Student: What does the starting design look like, and how does it sit on its target?

Tutor: It is a 65-residue minibinder against the bacterial UPF0237 protein A2W80_04365.

Student: The sequences are these.

Target: MNNNKEQVVITVLGANKPGILAGITRTIADSNVNVEDVSQKIMQDLFALMMMTDFSSANCSFEDFQSRMQAMGDQLQVKVFIQHEDVFRYQHRL

Starting binder: SSRFSSREFLRHLMRVIEEAIRDGGDDETYRLFAEILRRLREEADDPEDLALIEEWLEILEAALQ

Co-folded model of the target and the binder:
């Protein structure tokens, strides 16, 4: 019964610049999605962000969330990738 | 665990690349992936990580034909 956690991983890649994290996290918060873990790597002028999130309480469909995140990525001029994880399979086995 | 280790970061990035190629991504995206992998190659010291990076760079270079 407690295996209903719905995990979504968000990956953001692009040129490092101010405002990327702020825009991404605002979109997550507006969708009522909880951030569980964050990994950021700055490689000179490149930015890579990976966020583990809990989608269980989201206020929108996964398809709507993908659209919102893609629109934010376009605005920030970064590439955004969103993967739905199967919690049943211990999500770190990728 | 719940944290993105260096290996887990790399493994997840490969899944992102694989899905992008399968879904018909564009050259701009593939060039970005390749540049990120090149930067990770500069910092990697684990032979298994290096081998994975080289394999995926070859895949991306082929996709950029």

Tutor: The binder lays an N-terminal loop and two helices across the target's strands. Its Phe4 and Phe9 lie against target Met50, while its Leu32, Phe33 and Ile36 gather around target Leu13. Binder Arg15, Glu28 and Arg39 form salt bridges with target Glu85, Lys79 and Asp45, respectively. All structures and outcomes here are computed, with each effect coming from a comparison of predicted interfaces rather than a measurement.

Student: What does Arg15Val + Ile36Tyr do to the binder in the first round?

Tutor: It ranks far worse than the start. In the first helix, Val15 touches target Phe88 but gives up the salt bridge to Glu85. In the second, Tyr36 trades target Met43 for Lys41, Leu46 and Ala48. The lost charge or the added bulk could be responsible.

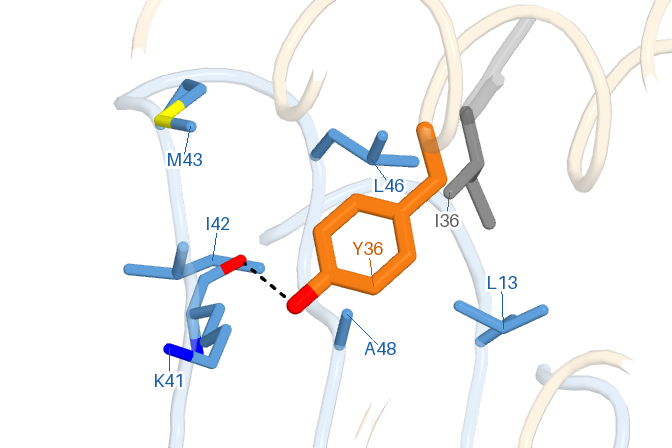
Ile36Tyr is shown near target Leu13, Lys41 and Met43, with the old side chain gray, the new one orange and target residues blue. Dashes in these pictures mark polar contacts in a single prediction; a bond that most other predictions lack is treated as absent in the text.

Student: What about Ala20Ser + Glu43Arg?

Tutor: That comes out ahead in the prediction and becomes the running best. Binder position 20 makes no lasting contact either way. Glu43 made none either, but Arg43 reaches from the second helix to target Met43. Arginine's long hydrocarbon stem may suit methionine, though neither mutation is tested alone.

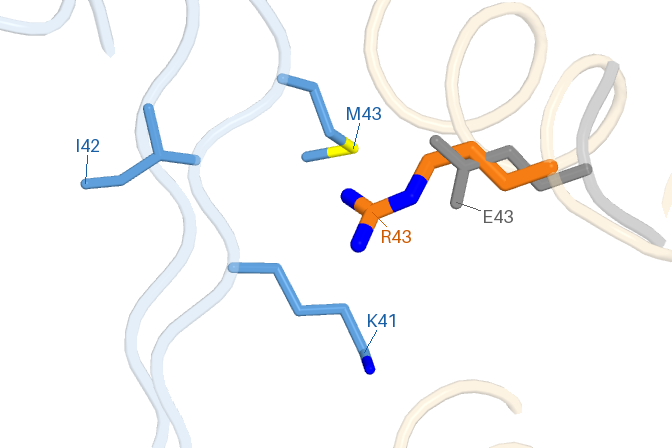
Glu43Arg is shown beside target Lys41, Ile42 and Met43.

Student: With those carried forward, how does Phe9Ala + Arg39Tyr fare?

Tutor: It is a large predicted loss. The binder's Phe9 covered target Ser39, Lys41, Ala48 and Met50, whereas alanine only grazes Met50. Tyr39 still touches target Met43, but lacks arginine's hydrogen bond to that backbone and its salt bridge to Asp45. Both losses plausibly matter.

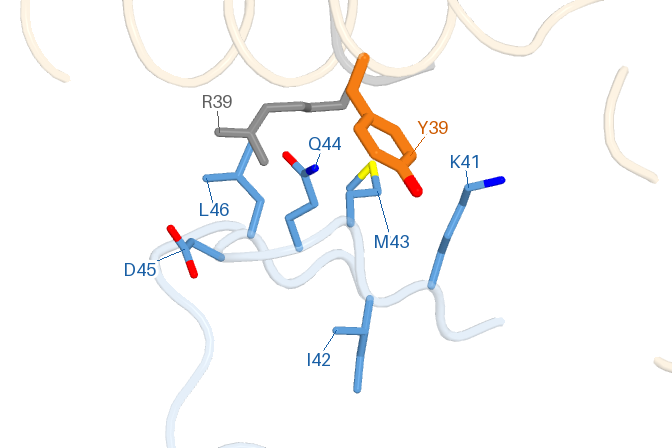
Arg39Tyr is shown with target Met43, Gln44 and Asp45.

Student: And Leu13Val + Glu28Val?

Tutor: The pair is less likely to bind, by the model. Binder Leu13 only brushed the target, and valine there rests against target Met50. Val28, early in the second helix, loses the salt bridge to target Lys79 and offers nothing in its place, which seems the likelier cost.

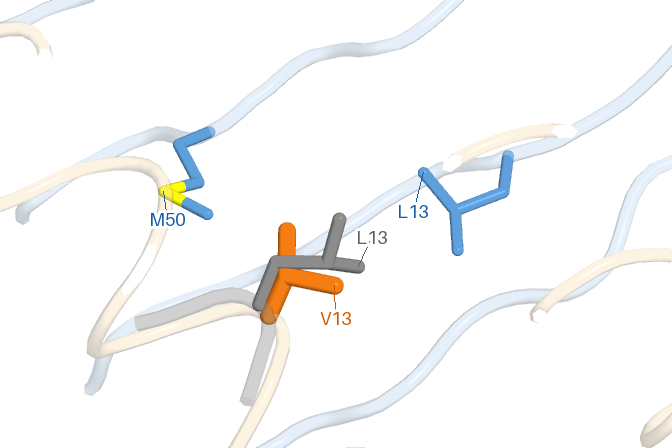
The binder's Leu13Val is shown near target Leu13 and Met50.

Student: What happens with Phe4Val + Ser6Val?

Tutor: It ranks worse. Phe4 spread from the binder's loop over target Asp37, Val38, Ser39, Met50 and Met52, and valine keeps no consistent contact. Binder position 6 skims target Lys41 as either residue, so the missing ring is the more probable cause.

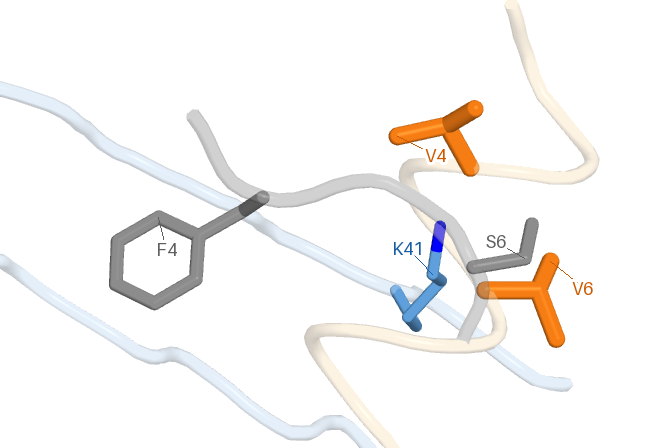
Phe4Val + Ser6Val is shown near target Lys41, with the old binder laid onto the new pose.

Student: How about Phe33Trp + Arg39Met?

Tutor: This falls far behind in the prediction. The model cannot place the binder with confidence, so there are no new contacts to interpret. Tryptophan might crowd the spot Phe33 filled against target Leu13 and Phe81, and methionine cannot form a salt bridge with target Asp45, but both explanations are conjecture.

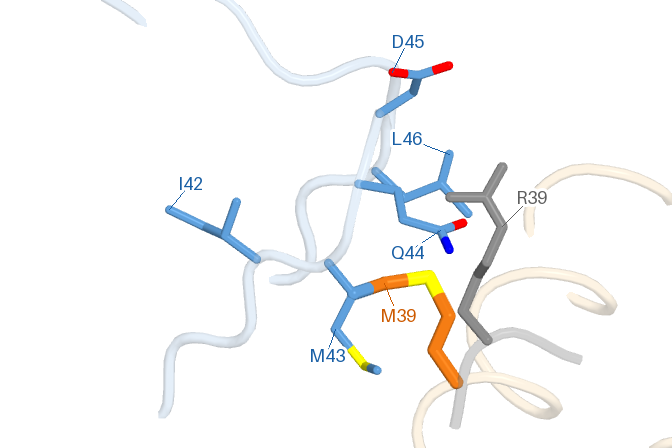
Arg39Met is shown with target Met43, Asp45 and Leu46.

Student: What comes of Val16Leu + Arg22Lys?

Tutor: They are predicted to impair binding. In the first helix, Leu16 keeps valine's contacts with target Thr11 and Phe81 and adds Gln83. Binder position 22 stays clear of the target. These contacts do not explain the loss.

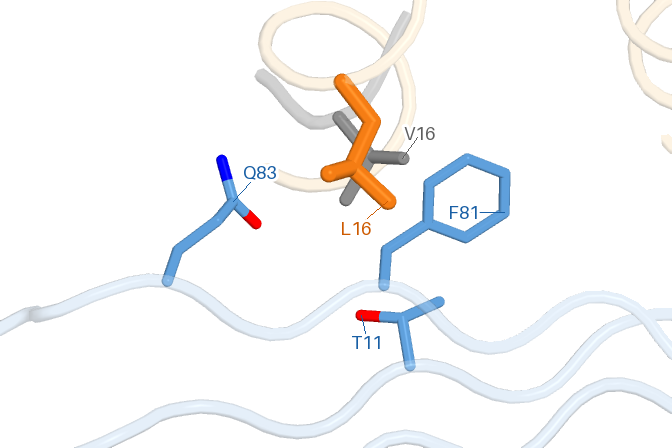
Val16Leu is shown with target Thr11, Phe81 and Gln83.

Student: And Ser1Pro + Phe9His?

Tutor: That ranks much worse. The binder's first residue has no settled contact before or after. His9 hydrogen bonds to target Ser39 and still touches Lys41 and Met50, but loses Ala48. A smaller, polar ring probably covers this partly hydrophobic patch less well, even with the added bond.

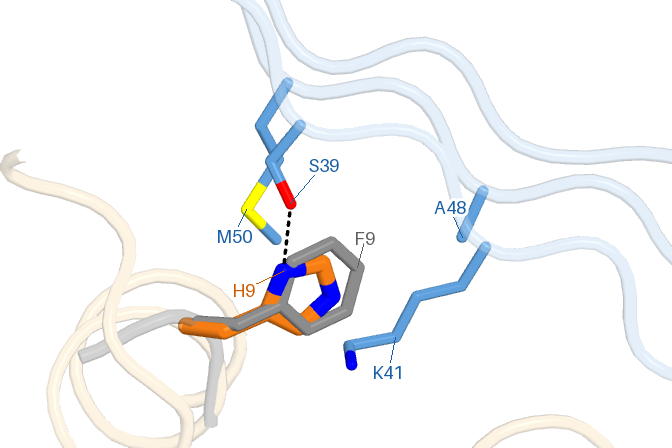
Phe9His is shown with target Ser39, Lys41, Ala48 and Met50.

Student: Where does Arg22Leu + Arg39Thr land?

Tutor: Behind the running best in the prediction. Binder position 22 again stays out of contact. Thr39 touches target Met43, but the backbone hydrogen bond, the Leu46 contact and the Asp45 salt bridge all go. This suggests that arginine's reach and charge suit that edge of the target.

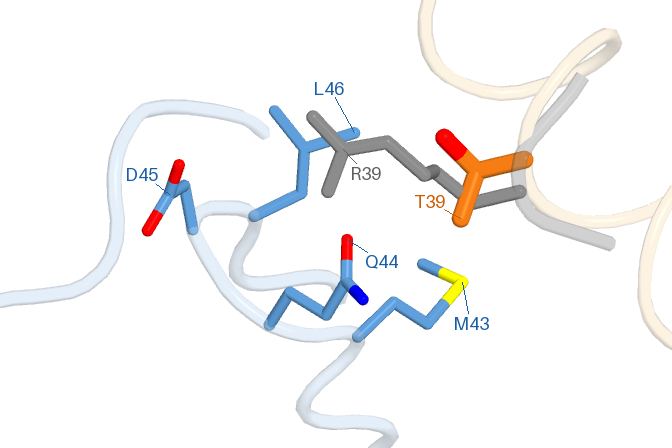
Arg39Thr is shown with target Met43, Asp45 and Leu46.

Student: What does Phe4Val + Phe33Ile give?

Tutor: A large predicted loss. This time Val4 touches target Ser39 and Met50, but misses Asp37, Val38 and Met52. Ile33 keeps target Leu13 and lets go of Phe81. Flat rings likely cover these strands better than compact, branched side chains, though the two effects cannot be separated.

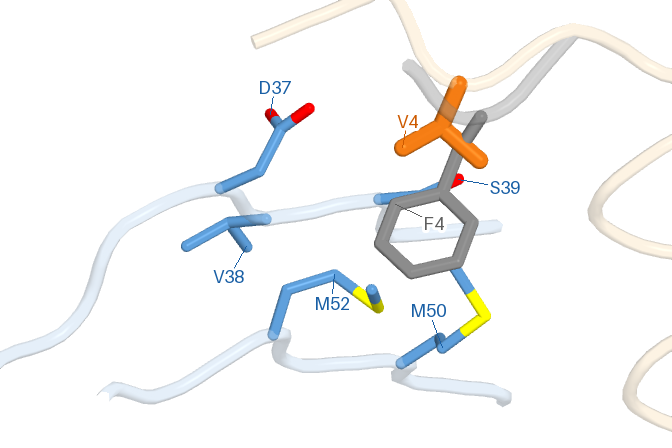
Phe4Val is shown with target Asp37, Ser39, Met50 and Met52.

Student: How does Glu19Asp + Ile36Tyr do?

Tutor: It is far less likely to bind, by the model. In the first helix, Asp19 hydrogen bonds to target Gln83, which glutamate only grazed in the running best. Tyr36 adds target Leu13 and Ala48 to isoleucine's Met43 and Leu46. Tyrosine here has now featured in two large losses, so it may be too bulky despite touching more.

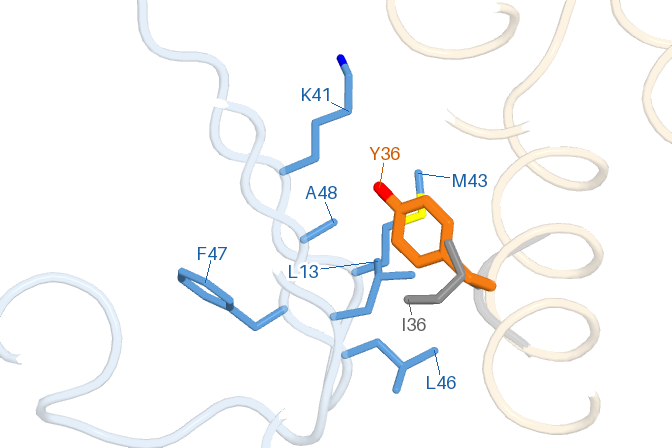
Ile36Tyr is shown with target Leu13, Met43, Leu46 and Ala48.

Student: What about Arg3Ile + Glu35His?

Tutor: It ranks about the same, and the running best stays. In the loop, Ile3 keeps target Asp37 and adds Met52. In the second helix, His35 leans on target Leu46 as glutamate did. Neither original charge appears essential. Binder Arg39 also loses its hydrogen bond to the target backbone, so that bond alone may not be decisive.

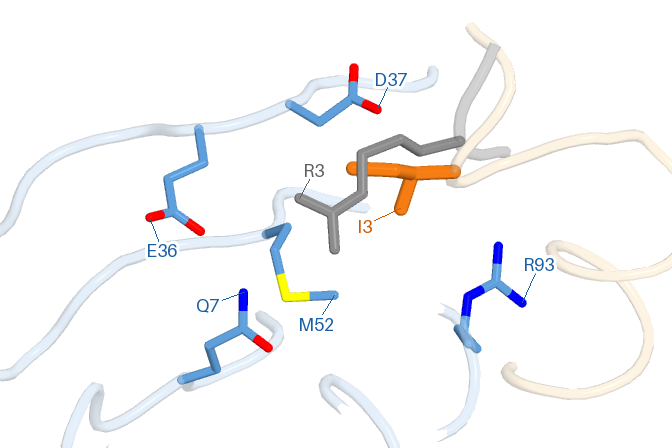
Arg3Ile is shown with target Asp37 and Met52.

Student: And Leu32Tyr + Leu40Ala?

Tutor: They are predicted to impair binding severely. Binder Leu32 sat against target Leu13, Gly14 and Lys79, while tyrosine keeps only Gly14 and picks up Leu46. Further along that helix, Ala40 no longer reaches target Met43, and binder Arg43 loses it too. Disrupted hydrophobic packing probably outweighs a new salt bridge from binder Asp26 to target Lys79.

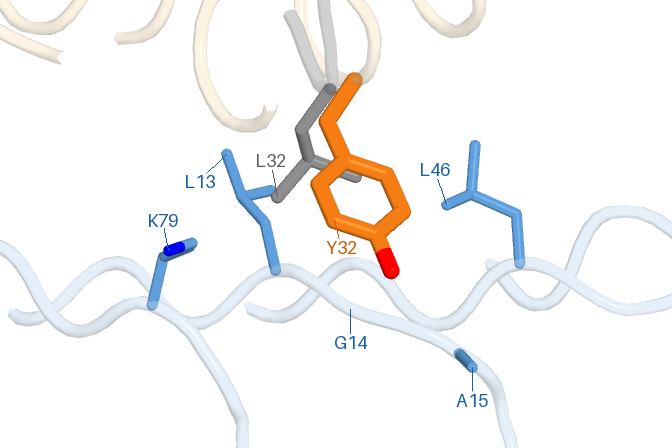
Leu32Tyr is shown with target Leu13, Gly14, Leu46 and Lys79.

Student: What happens with Arg3Tyr + Ile36Val?

Tutor: The pair is predicted to improve binding and becomes the running best. Tyr3 hydrogen bonds to target Gln7, makes a backbone hydrogen bond to Asp37 and lies against Met52. Val36 shifts from target Met43 and Leu46 to Leu13, while binder Phe4 gains target Val9 and Met51. Tyrosine's ring and hydroxyl may anchor the loop, and valine may let the helix settle, but neither can take sole credit.

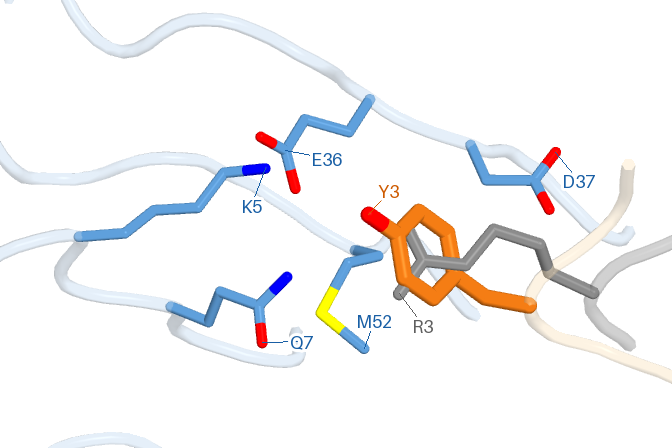
Arg3Tyr is shown with target Gln7, Asp37 and Met52.

Student: On that design, how does Phe9Gln + Leu32Val fare?

Tutor: It comes out behind in the prediction. Gln9 hydrogen bonds to target Ser39 and keeps Met50 but loses Lys41. As with histidine, the bond apparently cannot make up for phenylalanine. The shorter Val32 holds target Leu13 but drops Gly14 and Lys79, which may also cost something.

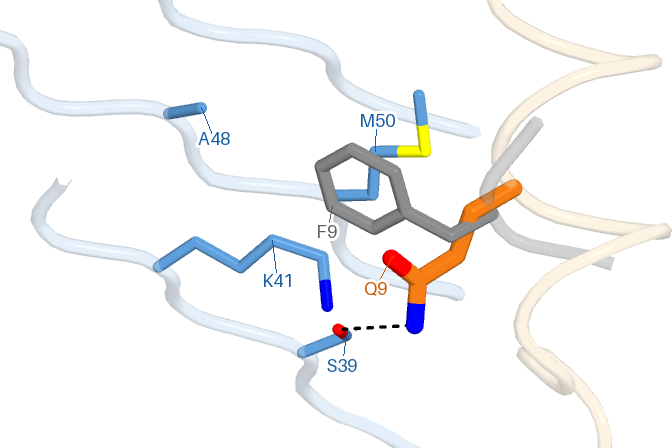
Phe9Gln is shown with target Ser39, Lys41 and Met50.

Student: And Ser2Pro + Glu19Asp?

Tutor: The prediction is essentially level, so neither is kept. Pro2 loses serine's hydrogen bond to target Asp37, while Asp19 gains hydrogen bonds to target Gln83 and His92. These changes may cancel or simply matter little. Since Asp19 seems tolerated here, Tyr36 looks the likelier cause of their earlier joint loss.

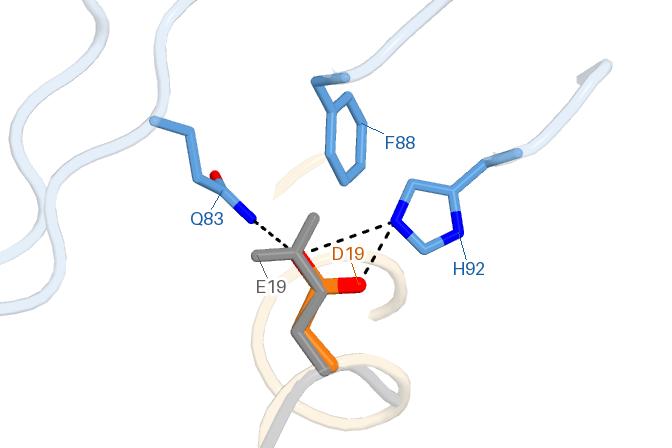
Glu19Asp is shown with target Gln83, Phe88 and His92.

Student: Which design is best overall?

Tutor: The one carrying Arg3Tyr + Ala20Ser + Ile36Val + Glu43Arg. It ranks better than the start, and its predicted interface is confident.

Final binder: SSYFSSREFLRHLMRVIEESIRDGGDDETYRLFAEVLRRLRERADDPEDLALIEEWLEILEAALQ

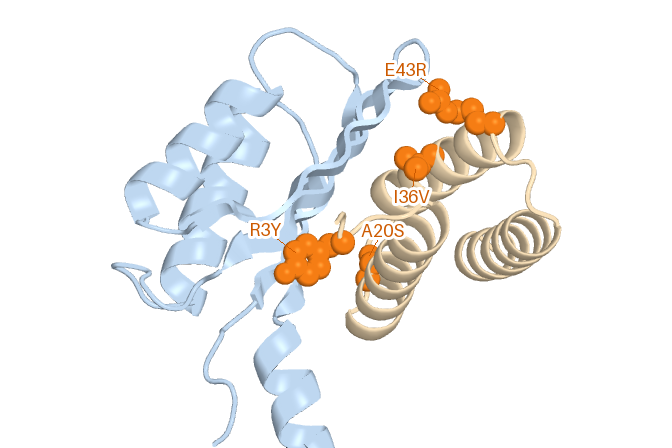
The whole final complex is shown with the target pale blue, the binder pale orange and the side chains that differ from the start as orange spheres.

Student: So what does this target want from a binder?

Tutor: The mutations come in pairs, so each position's role is an inference. The predictions favor hydrophobic cover over the target's strands: binder Phe4 and Phe9 over target Met50, Phe33 against target Leu13 and Phe81, and leucines at binder positions 32 and 40 against target Leu13 and Met43, respectively. Modest side chains, such as valine, suit binder positions 16 and 36.

Around that core, they favor keeping binder Arg39, Glu28 and probably Arg15 opposite target Asp45, Lys79 and Glu85. They also favor binder Tyr3 near target Gln7 and Arg43 against target Met43.

They disfavor shrinking the binder's phenylalanines, making position 9 polar, removing those salt bridges, or putting larger rings at positions 32, 33 and 36. A side chain's fit appears to matter more than how many neighbors it touches.